# Nanobody recognition of a DUF3783 domain-containing protein

The target is a DUF3783 domain-containing protein from Lactonifactor.

Target sequence: MNPGCTVLLYNITDPGRKQKIKFICVRLGAKIITVEPAEYLQPVGALAKIPGMEKGAEAYEGPGFSEEMMLLKGFTDGQLNDLLRAFRRERLDKVNLKAVLTDTNREWNSLELYEELKREHEKMSGDPGQA

Starting nanobody, numbered sequentially along the chain: QVQLQESGGGLVQAGGSLRLSCAASGTIYFIDTMGWYRQAPGKERELVASITSDGSTNYADSVKGRFTISRDNAKNTVYLQMNSLKPEDTAVYYCAVEAFTVTRGIPYRRYWGQGTQVTVSS

In silico complex, binder last:
């Protein structure tokens, strides 16, 4: 049984933008989970409802992060293409911090995921003319 | 690690043709968009053409009808056929790829090649 695809959304605060993103996800048949800062210490796989992964009781009380982030679970290549195409069709600004959930990162908490994506964004996004 | 290798640039007379190629290699999970940008001295980098994984294309108005973009998904390679070249097409042409790539996670990023010079003489 395919459990279906899931999108974890972080810090999508504009109501219009959030509604459009949710509409795209619903059209794709994806479950939507909004992650709140109190949950940032939990494994992202648990937040994504991977069977056998459980949330702990520890609440995060630190400053968190404000950047939008999106974690994609269980998307096929076709579904990834459809999601990205839908953003372009709707003229939505991209969510800069995006990742696919994997066996490697499902054990990370949201802070670890954020720092990895932020580091990759800063490290690998340079203008080739400035190489 | 993702690397983009451009080839096919050079010097050509006006009215001539060139074919650019760009092969993406490394630990790639899913390539969304491949394309070409160009930058002439003193000008901003501009999109020339792009092609999505499902084959949808987009062209700058200045190149429509003269340039054709295509991709070979099995080789992770994008091509730009440039016909009827004009001196104003002179620029450094950069391959660009938007993809999910495997590092410690699978982030979605845009990657750039080193660029290849195209010079069109009058």
């Amino acid at each position: 049984m395919n459990p279906g695809c899931t999108v974890l959304l972080y810090n999508i605060t504009d109501p219009g933008r959030k509604q459009k993103i949710k509409f795209i996800c619903v059209r794709l048949g994806a479950k939507i989970i909004t992650v709140e800062p109190a949950e940032y210490l939990q494994p992202v796989g648990a937040l994504a409802k991977i069977p056998g992964m459980e949330k702990g009781a520890e609440a995060y009380e630190g400053p968190g992060f404000s950047e939008e982030m999106m974690l994609l679970k269980g998307f096929t290549d076709g579904q990834l293409n459809d999601l990205l195409r839908a953003f372009r069709r709707e003229r939505l600004d991209k969510v800069n911090l995006k990742a696919v959930l994997t066996d490697t990162n499902r054990e990370w908490n949201s802070l670890e995921l954020y720092e990895e994506l932020k580091r990759e964004h800063e490290k690998m996004s340079g203008d080739p003319g400035q190489a | 690690q993702v690397q983009l290798q451009e080839s096919g640039g050079g010097l050509v007379q006006a009215g001539g043709s060139l074919r650019l190629s760009c092969a993406a290699s490394g630990t790639i999970y899913f390539i969304d968009t491949m394309g070409w940008y160009r930058q002439a001295p003193g000008k901003e980098r501009e999109l020339v053409a792009s092609i999505t994984s499902d084959g949808s294309t987009n062209y700058a108005d200045s190149v429509k009808g003269r340039f054709t973009i295509s991709r070979d998904n099995a080789k992770n390679t994008v091509y730009l056929q440039m016909n009827s070249l004009k001196p104003e097409d002179t620029a450094v042409y950069y391959c660009a790829v938007e993809a999910f790539t495997v590092t410690r996670g699978i982030p979605y990023r845009r990657y750039w090649g080193q660029g290849t010079q195209v010079t069109v003489s009058s």

Every structure and every effect on binding described here is predicted by computation rather than measured.

## CDR3 and the target's strands and helices

With the CDR3 swap P107F, the nanobody is predicted to bind far more tightly. The proline rests against target E120, whereas phenylalanine also reaches target A99, W108, L113, E116 and L117. Its ring probably fills a largely hydrophobic hollow between strand and helix that proline is too small to occupy. This variant becomes the reference, the best design so far, on which further swaps are made and judged.

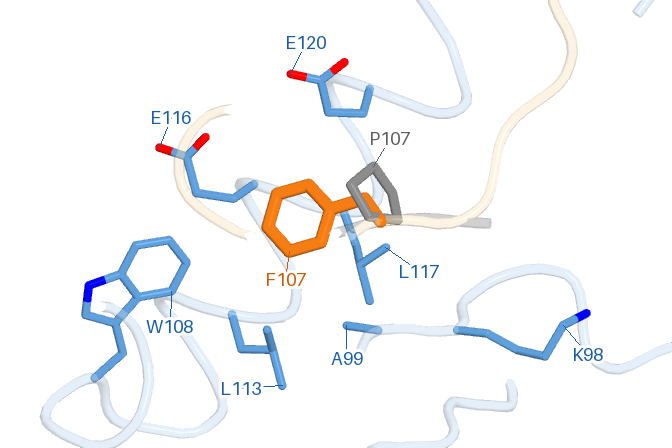
P107F is shown with the old side chain in gray, the new one in orange and target residues, including A99, W108, L113 and L117, in blue. Only one of the repeated predictions is pictured each time, with dashes for its possible hydrogen bonds; the text follows the consensus of the predictions, so the two can differ.

F100Y/R109N, both in CDR3, weakens the modelled interaction. Binder F100 lies against target L72, L80, K98, A99 and V100; tyrosine keeps only K98 of these and adds L84. Binder N109 touches target M124 but lacks the arginine's salt bridge to E120, and the pose shifts. A hydroxyl may be awkward among nonpolar side chains, though either swap could be responsible.

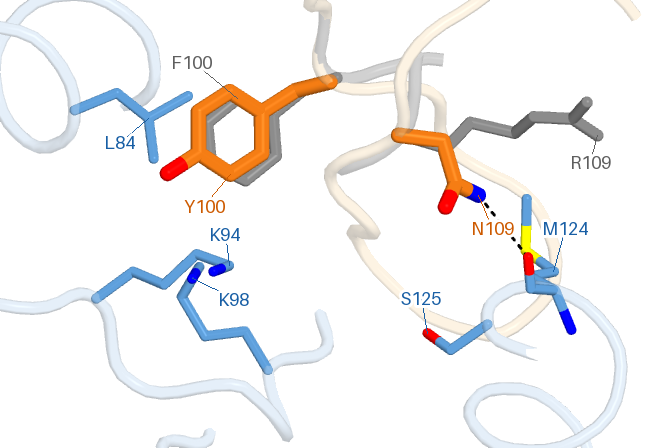
F100Y/R109N appears near target L84, K98 and M124, with the old binder laid onto the new pose.

The variant F107P/Y108L ranks far worse, and no reliable pose emerges. It gives up the ring at binder position 107 along with the neighbouring tyrosine, which lies against target K98 and shares a backbone hydrogen bond with it. Restoring proline is already expected to be costly, and leucine may add to the damage.

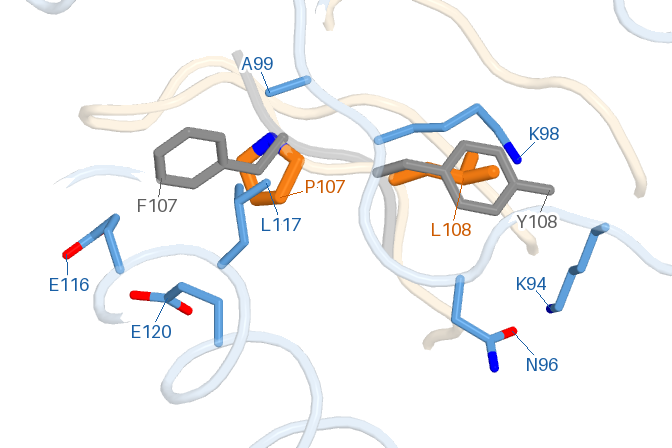
F107P/Y108L is shown with target K98, A99, L117 and E120.

## The surface around target L80

Y29V, in CDR1, leaves the ranking about the same, and the reference stays. The tyrosine leans on target L80, while valine only grazes target D77. Some contacts elsewhere also lapse, including the salt bridge from binder D54 to target R85, yet the ring at binder position 29 appears dispensable.

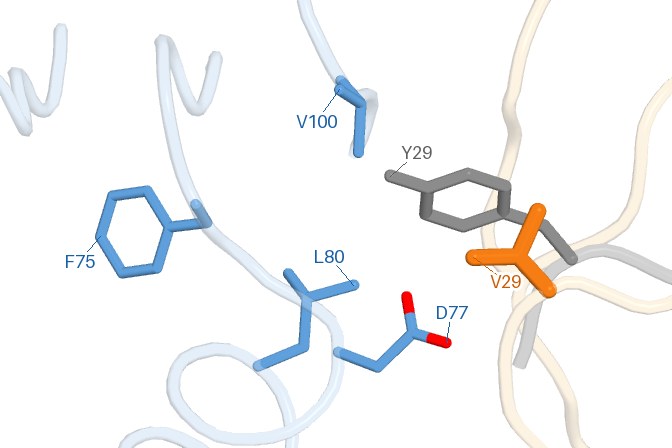
Y29V is drawn beside target F75, D77, L80 and V100.

F100W makes the modelled interaction far weaker. The phenylalanine nestles among target L72, L80 and the strand from K98 to V100, but with tryptophan the binder cannot be placed with confidence. The larger ring system may simply exceed the available space.

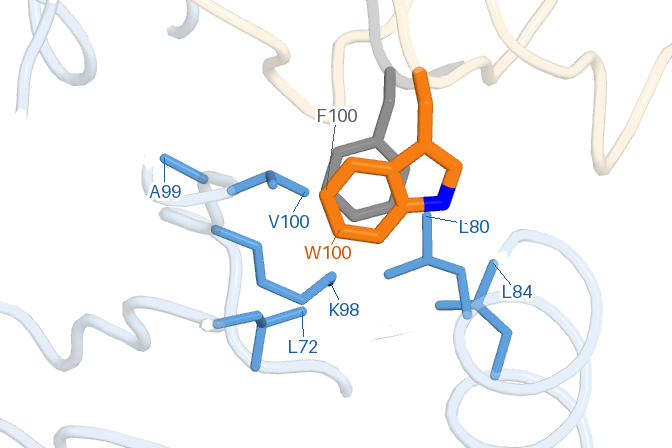
F100W is shown with target L72, L80, K98 and V100.

## Contacts with the target's helices

The pair S53L/R109H ranks better and becomes the reference. In CDR2, serine's hydrogen bond to target N81 gives way to leucine packing on the same residue. In CDR3, arginine forms a salt bridge with target E120 but sits near the like-charged K123; histidine instead lies against target E120, H121 and M124. Reduced repulsion and a closer fit could explain the gain, although the contributions of the two swaps cannot be separated.

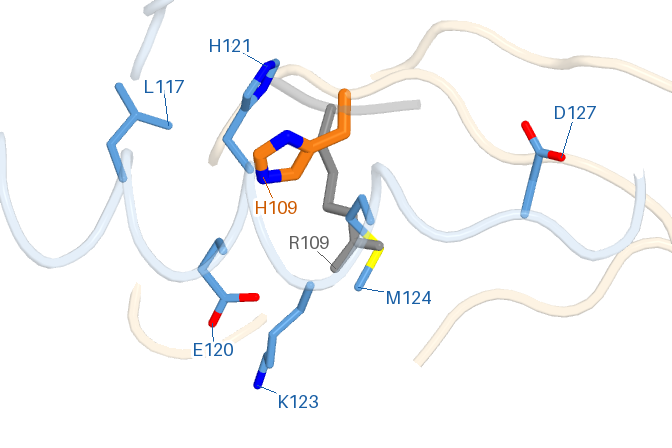
R109H appears with target E120, H121, K123 and M124.

With Y29L/R110K, the nanobody is predicted to bind more weakly. The tyrosine, which touches target L80 and V100 in this reference, yields to a leucine that meets target D77 and L84 and makes a backbone hydrogen bond to N81. In CDR3, R110 sits near the positive charge of target K94, whereas lysine just brushes target M124. Binder F30 loses target N81, and binder F100 loses target L72 and K98, so disturbed packing nearby may outweigh the new contacts.

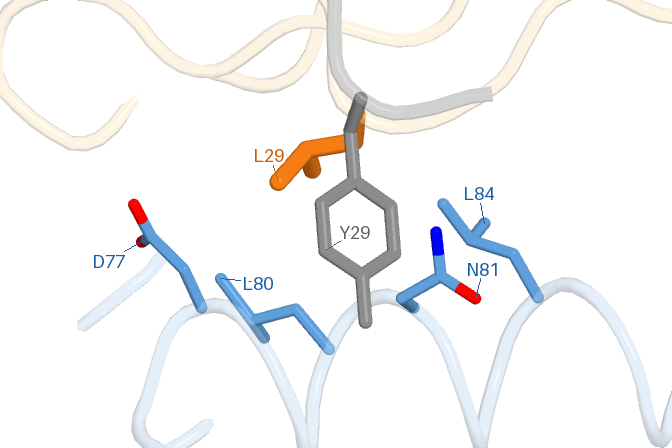
Y29L is shown near target D77, L80, N81 and L84, with the old binder laid onto the new pose.

## Aromatic side chains near target L80 and K98

F30L/Y108F ranks worse. In CDR1, F30 spans target D77, L80 and N81, while leucine reaches only L80. Binder F108 preserves both the packing and the backbone hydrogen bond that tyrosine makes with target K98. The contacts thus point toward poorer coverage of the helix, although neither swap is tested alone.

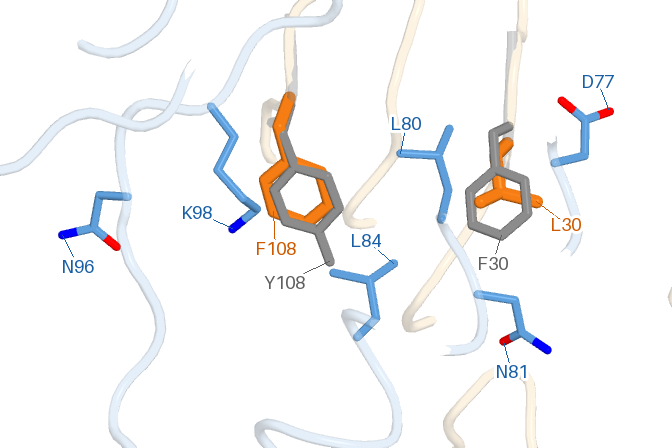
F30L/Y108F is drawn with target D77, L80, N81 and K98.

After F100M, the modelled interaction gets far weaker. Methionine holds on to target A99 and V100 but loses L72, L80 and K98, and binder Y29, F30 and L53 each shed contact with the adjoining helix. Hydrophobicity alone seems insufficient here: a flexible chain probably cannot bridge strand and helix as the flat ring does.

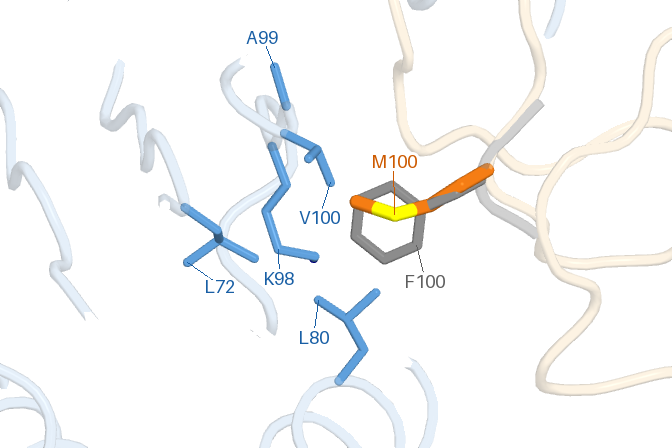
F100M appears among target L72, L80, K98, A99 and V100.

The Y108V variant is predicted to bind far more weakly and has no dependable pose. Tyrosine offers target K98 both a backbone hydrogen bond and a broad face to lie against. Valine has the same backbone groups, which suggests that the larger side chain helps hold this stretch of CDR3 on the target strand.

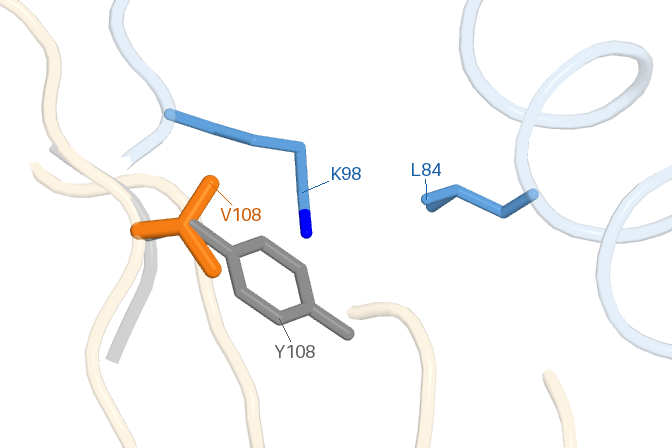
Y108V is shown with target L84 and K98.

## Charged and polar neighbours

D32K, a charge reversal in CDR1, ranks far worse. The aspartate touches target L84 and forms a salt bridge with target R88. With lysine, the binder adopts a different pose in which the new side chain pairs with target E116. A positive charge facing R88 plausibly turns attraction into repulsion and disfavors the original arrangement.

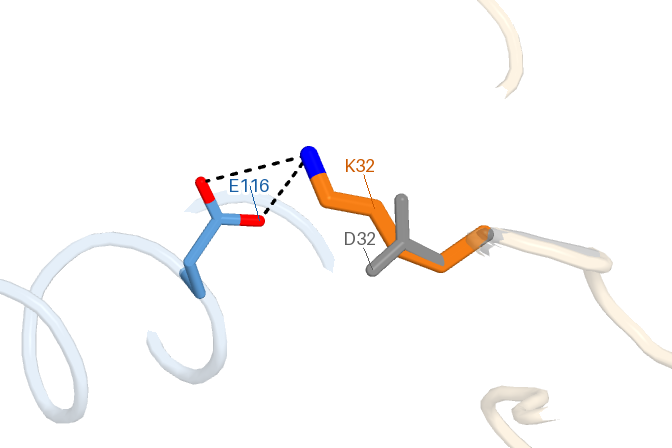
D32K is shown with target E116, the old binder laid onto the new pose.

H109L/R110K leaves predicted binding essentially unchanged and is not carried forward. Leucine retains histidine's contacts with target E120 and H121 but not M124. Binder K110 skims M124, without the arginine's close approach to target K94. Elsewhere, binder Y108 gains a backbone hydrogen bond to target H121 while binder T103 loses its hydrogen bond to target E120, so gains and losses may cancel.

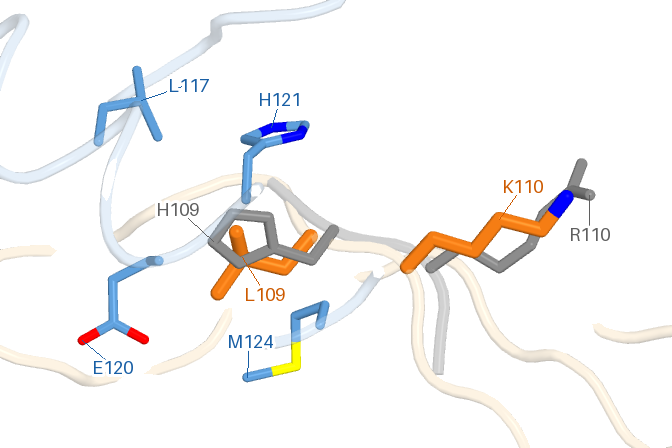
H109L/R110K appears beside target L117, E120, H121 and M124.

## The middle of CDR3

The modelled interaction is far weaker with T103G/F107P. Threonine touches and hydrogen-bonds to target E120, whereas glycine makes no lasting contact. Proline leaves the hollow around target W108 and L113 vacant and only just reaches target K98, A99 and L117. Given the effect of P107F alone, the missing ring probably explains much of the loss.

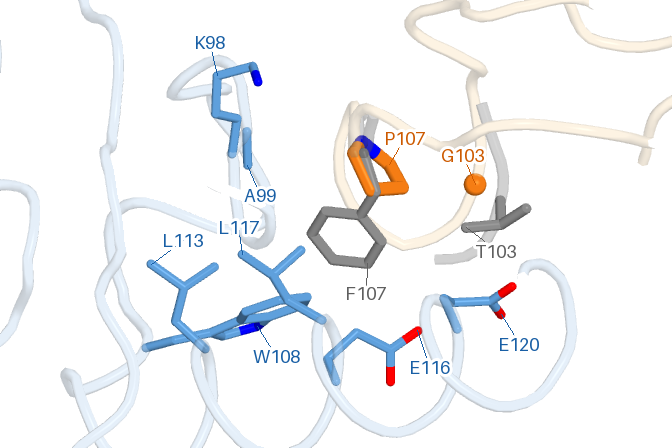
T103G/F107P is drawn with target A99, W108, L113, L117 and E120.

F100L/Y108F ranks far worse and yields no trustworthy pose from which to read new contacts. Both original residues lie against target K98, and binder F100 also reaches target L72 and L80. Since phenylalanine at binder position 108 keeps the tyrosine's contacts in F30L/Y108F, leucine is the likelier cause, though this pairing cannot prove it.

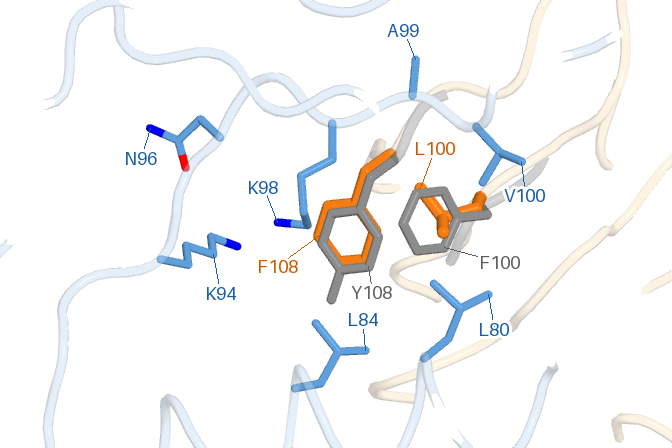
F100L/Y108F is shown with target L80, L84, K98, A99 and V100.

With I106V/F107Y, predicted binding becomes far weaker. Like isoleucine, valine touches target V100 and T102 and shares a backbone hydrogen bond with V100. Tyrosine loses phenylalanine's contacts with target W108 and L113, and binder T103 lets go of target E120. The hollow may accommodate a hydroxyl poorly, but a cost from the smaller valine cannot be excluded.

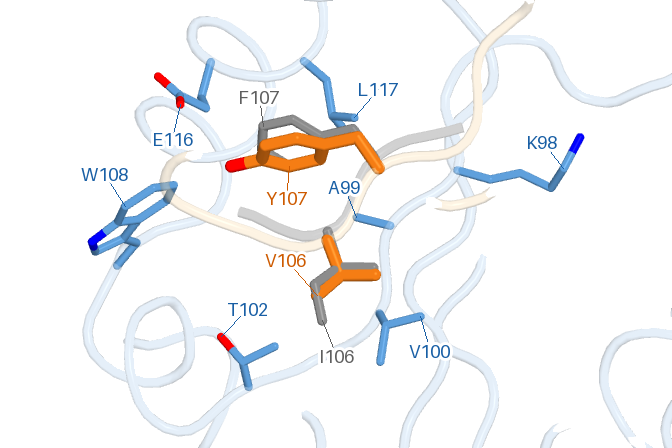
I106V/F107Y appears with target V100, T102, W108, E116 and L117.

## CDR1 and CDR3 along the target's helices

T33I/R110K strengthens the modelled interaction and becomes the reference. At CDR1 position 33, threonine and isoleucine alike make only glancing contact with target R88. Binder K110 again brushes target M124 in place of the arginine's approach to target K94, and binder F30 gains contact with target L84. The contacts do not clearly explain the gain, especially as R110K brings no net improvement in its earlier pairings.

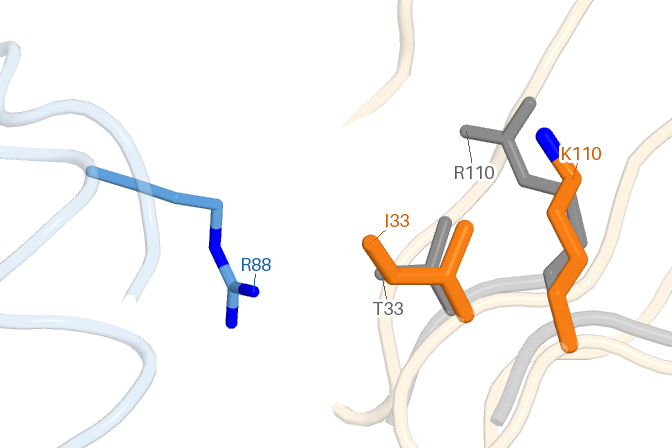
T33I/R110K is shown with target R88.

The F30I/T103G variant is predicted to bind more weakly. Isoleucine keeps target D77 and L80 but loses the ring's reach to N81 and L84. Glycine scarcely meets target E120, giving up threonine's packing and hydrogen bond. Both swaps thin the interface, and either could account for the decline.

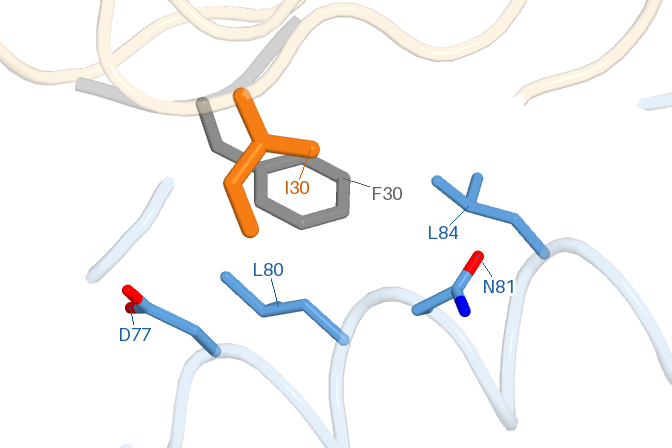
F30I is drawn beside target D77, L80, N81 and L84.

## The interface as a whole

The best design overall carries T33I/S53L/P107F/R109H/R110K. It ranks far better than the starting nanobody, and its interface is predicted with confidence.

Final sequence: QVQLQESGGGLVQAGGSLRLSCAASGTIYFIDIMGWYRQAPGKERELVASITLDGSTNYADSVKGRFTISRDNAKNTVYLQMNSLKPEDTAVYYCAVEAFTVTRGIFYHKYWGQGTQVTVSS

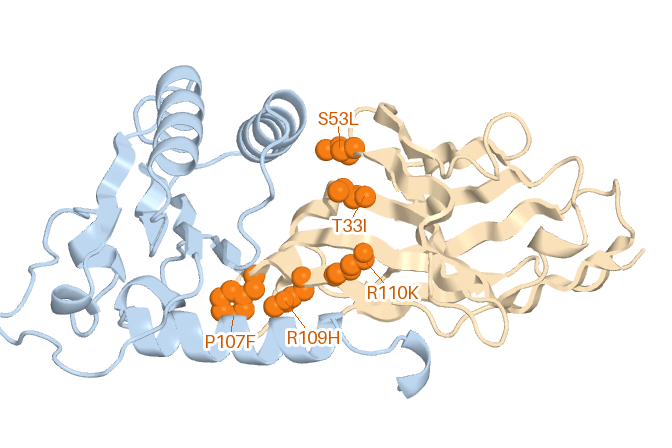
The whole final complex is shown with the target in pale blue, the binder in pale orange and the side chains that differ from the start as orange spheres.

The predictions favor a binder anchored by aromatic residues in CDR3. Phenylalanine at 107 fills the hollow lined by target A99, W108, L113 and L117, and phenylalanine at 100 fits between target L72, L80 and the K98 to V100 strand. Binder I106 and Y108 pair with that strand through their backbones, with a ring preferred at 108.

Around this core, the predictions favor binder F30 across the target helix from D77 to L84, a negative charge at binder 32 facing target R88, and binder T103 hydrogen-bonding to target E120. The evidence for F30 and T103 comes only from paired swaps, as does that for binder I33, L53, H109 and K110. Binder positions 29 and 109 allow some variation.

The changes to avoid are a positive charge at binder 32, a small aliphatic residue at 108, and replacement of the phenylalanine at 100 or 107, where even the variants carrying tyrosine are predicted to bind more weakly.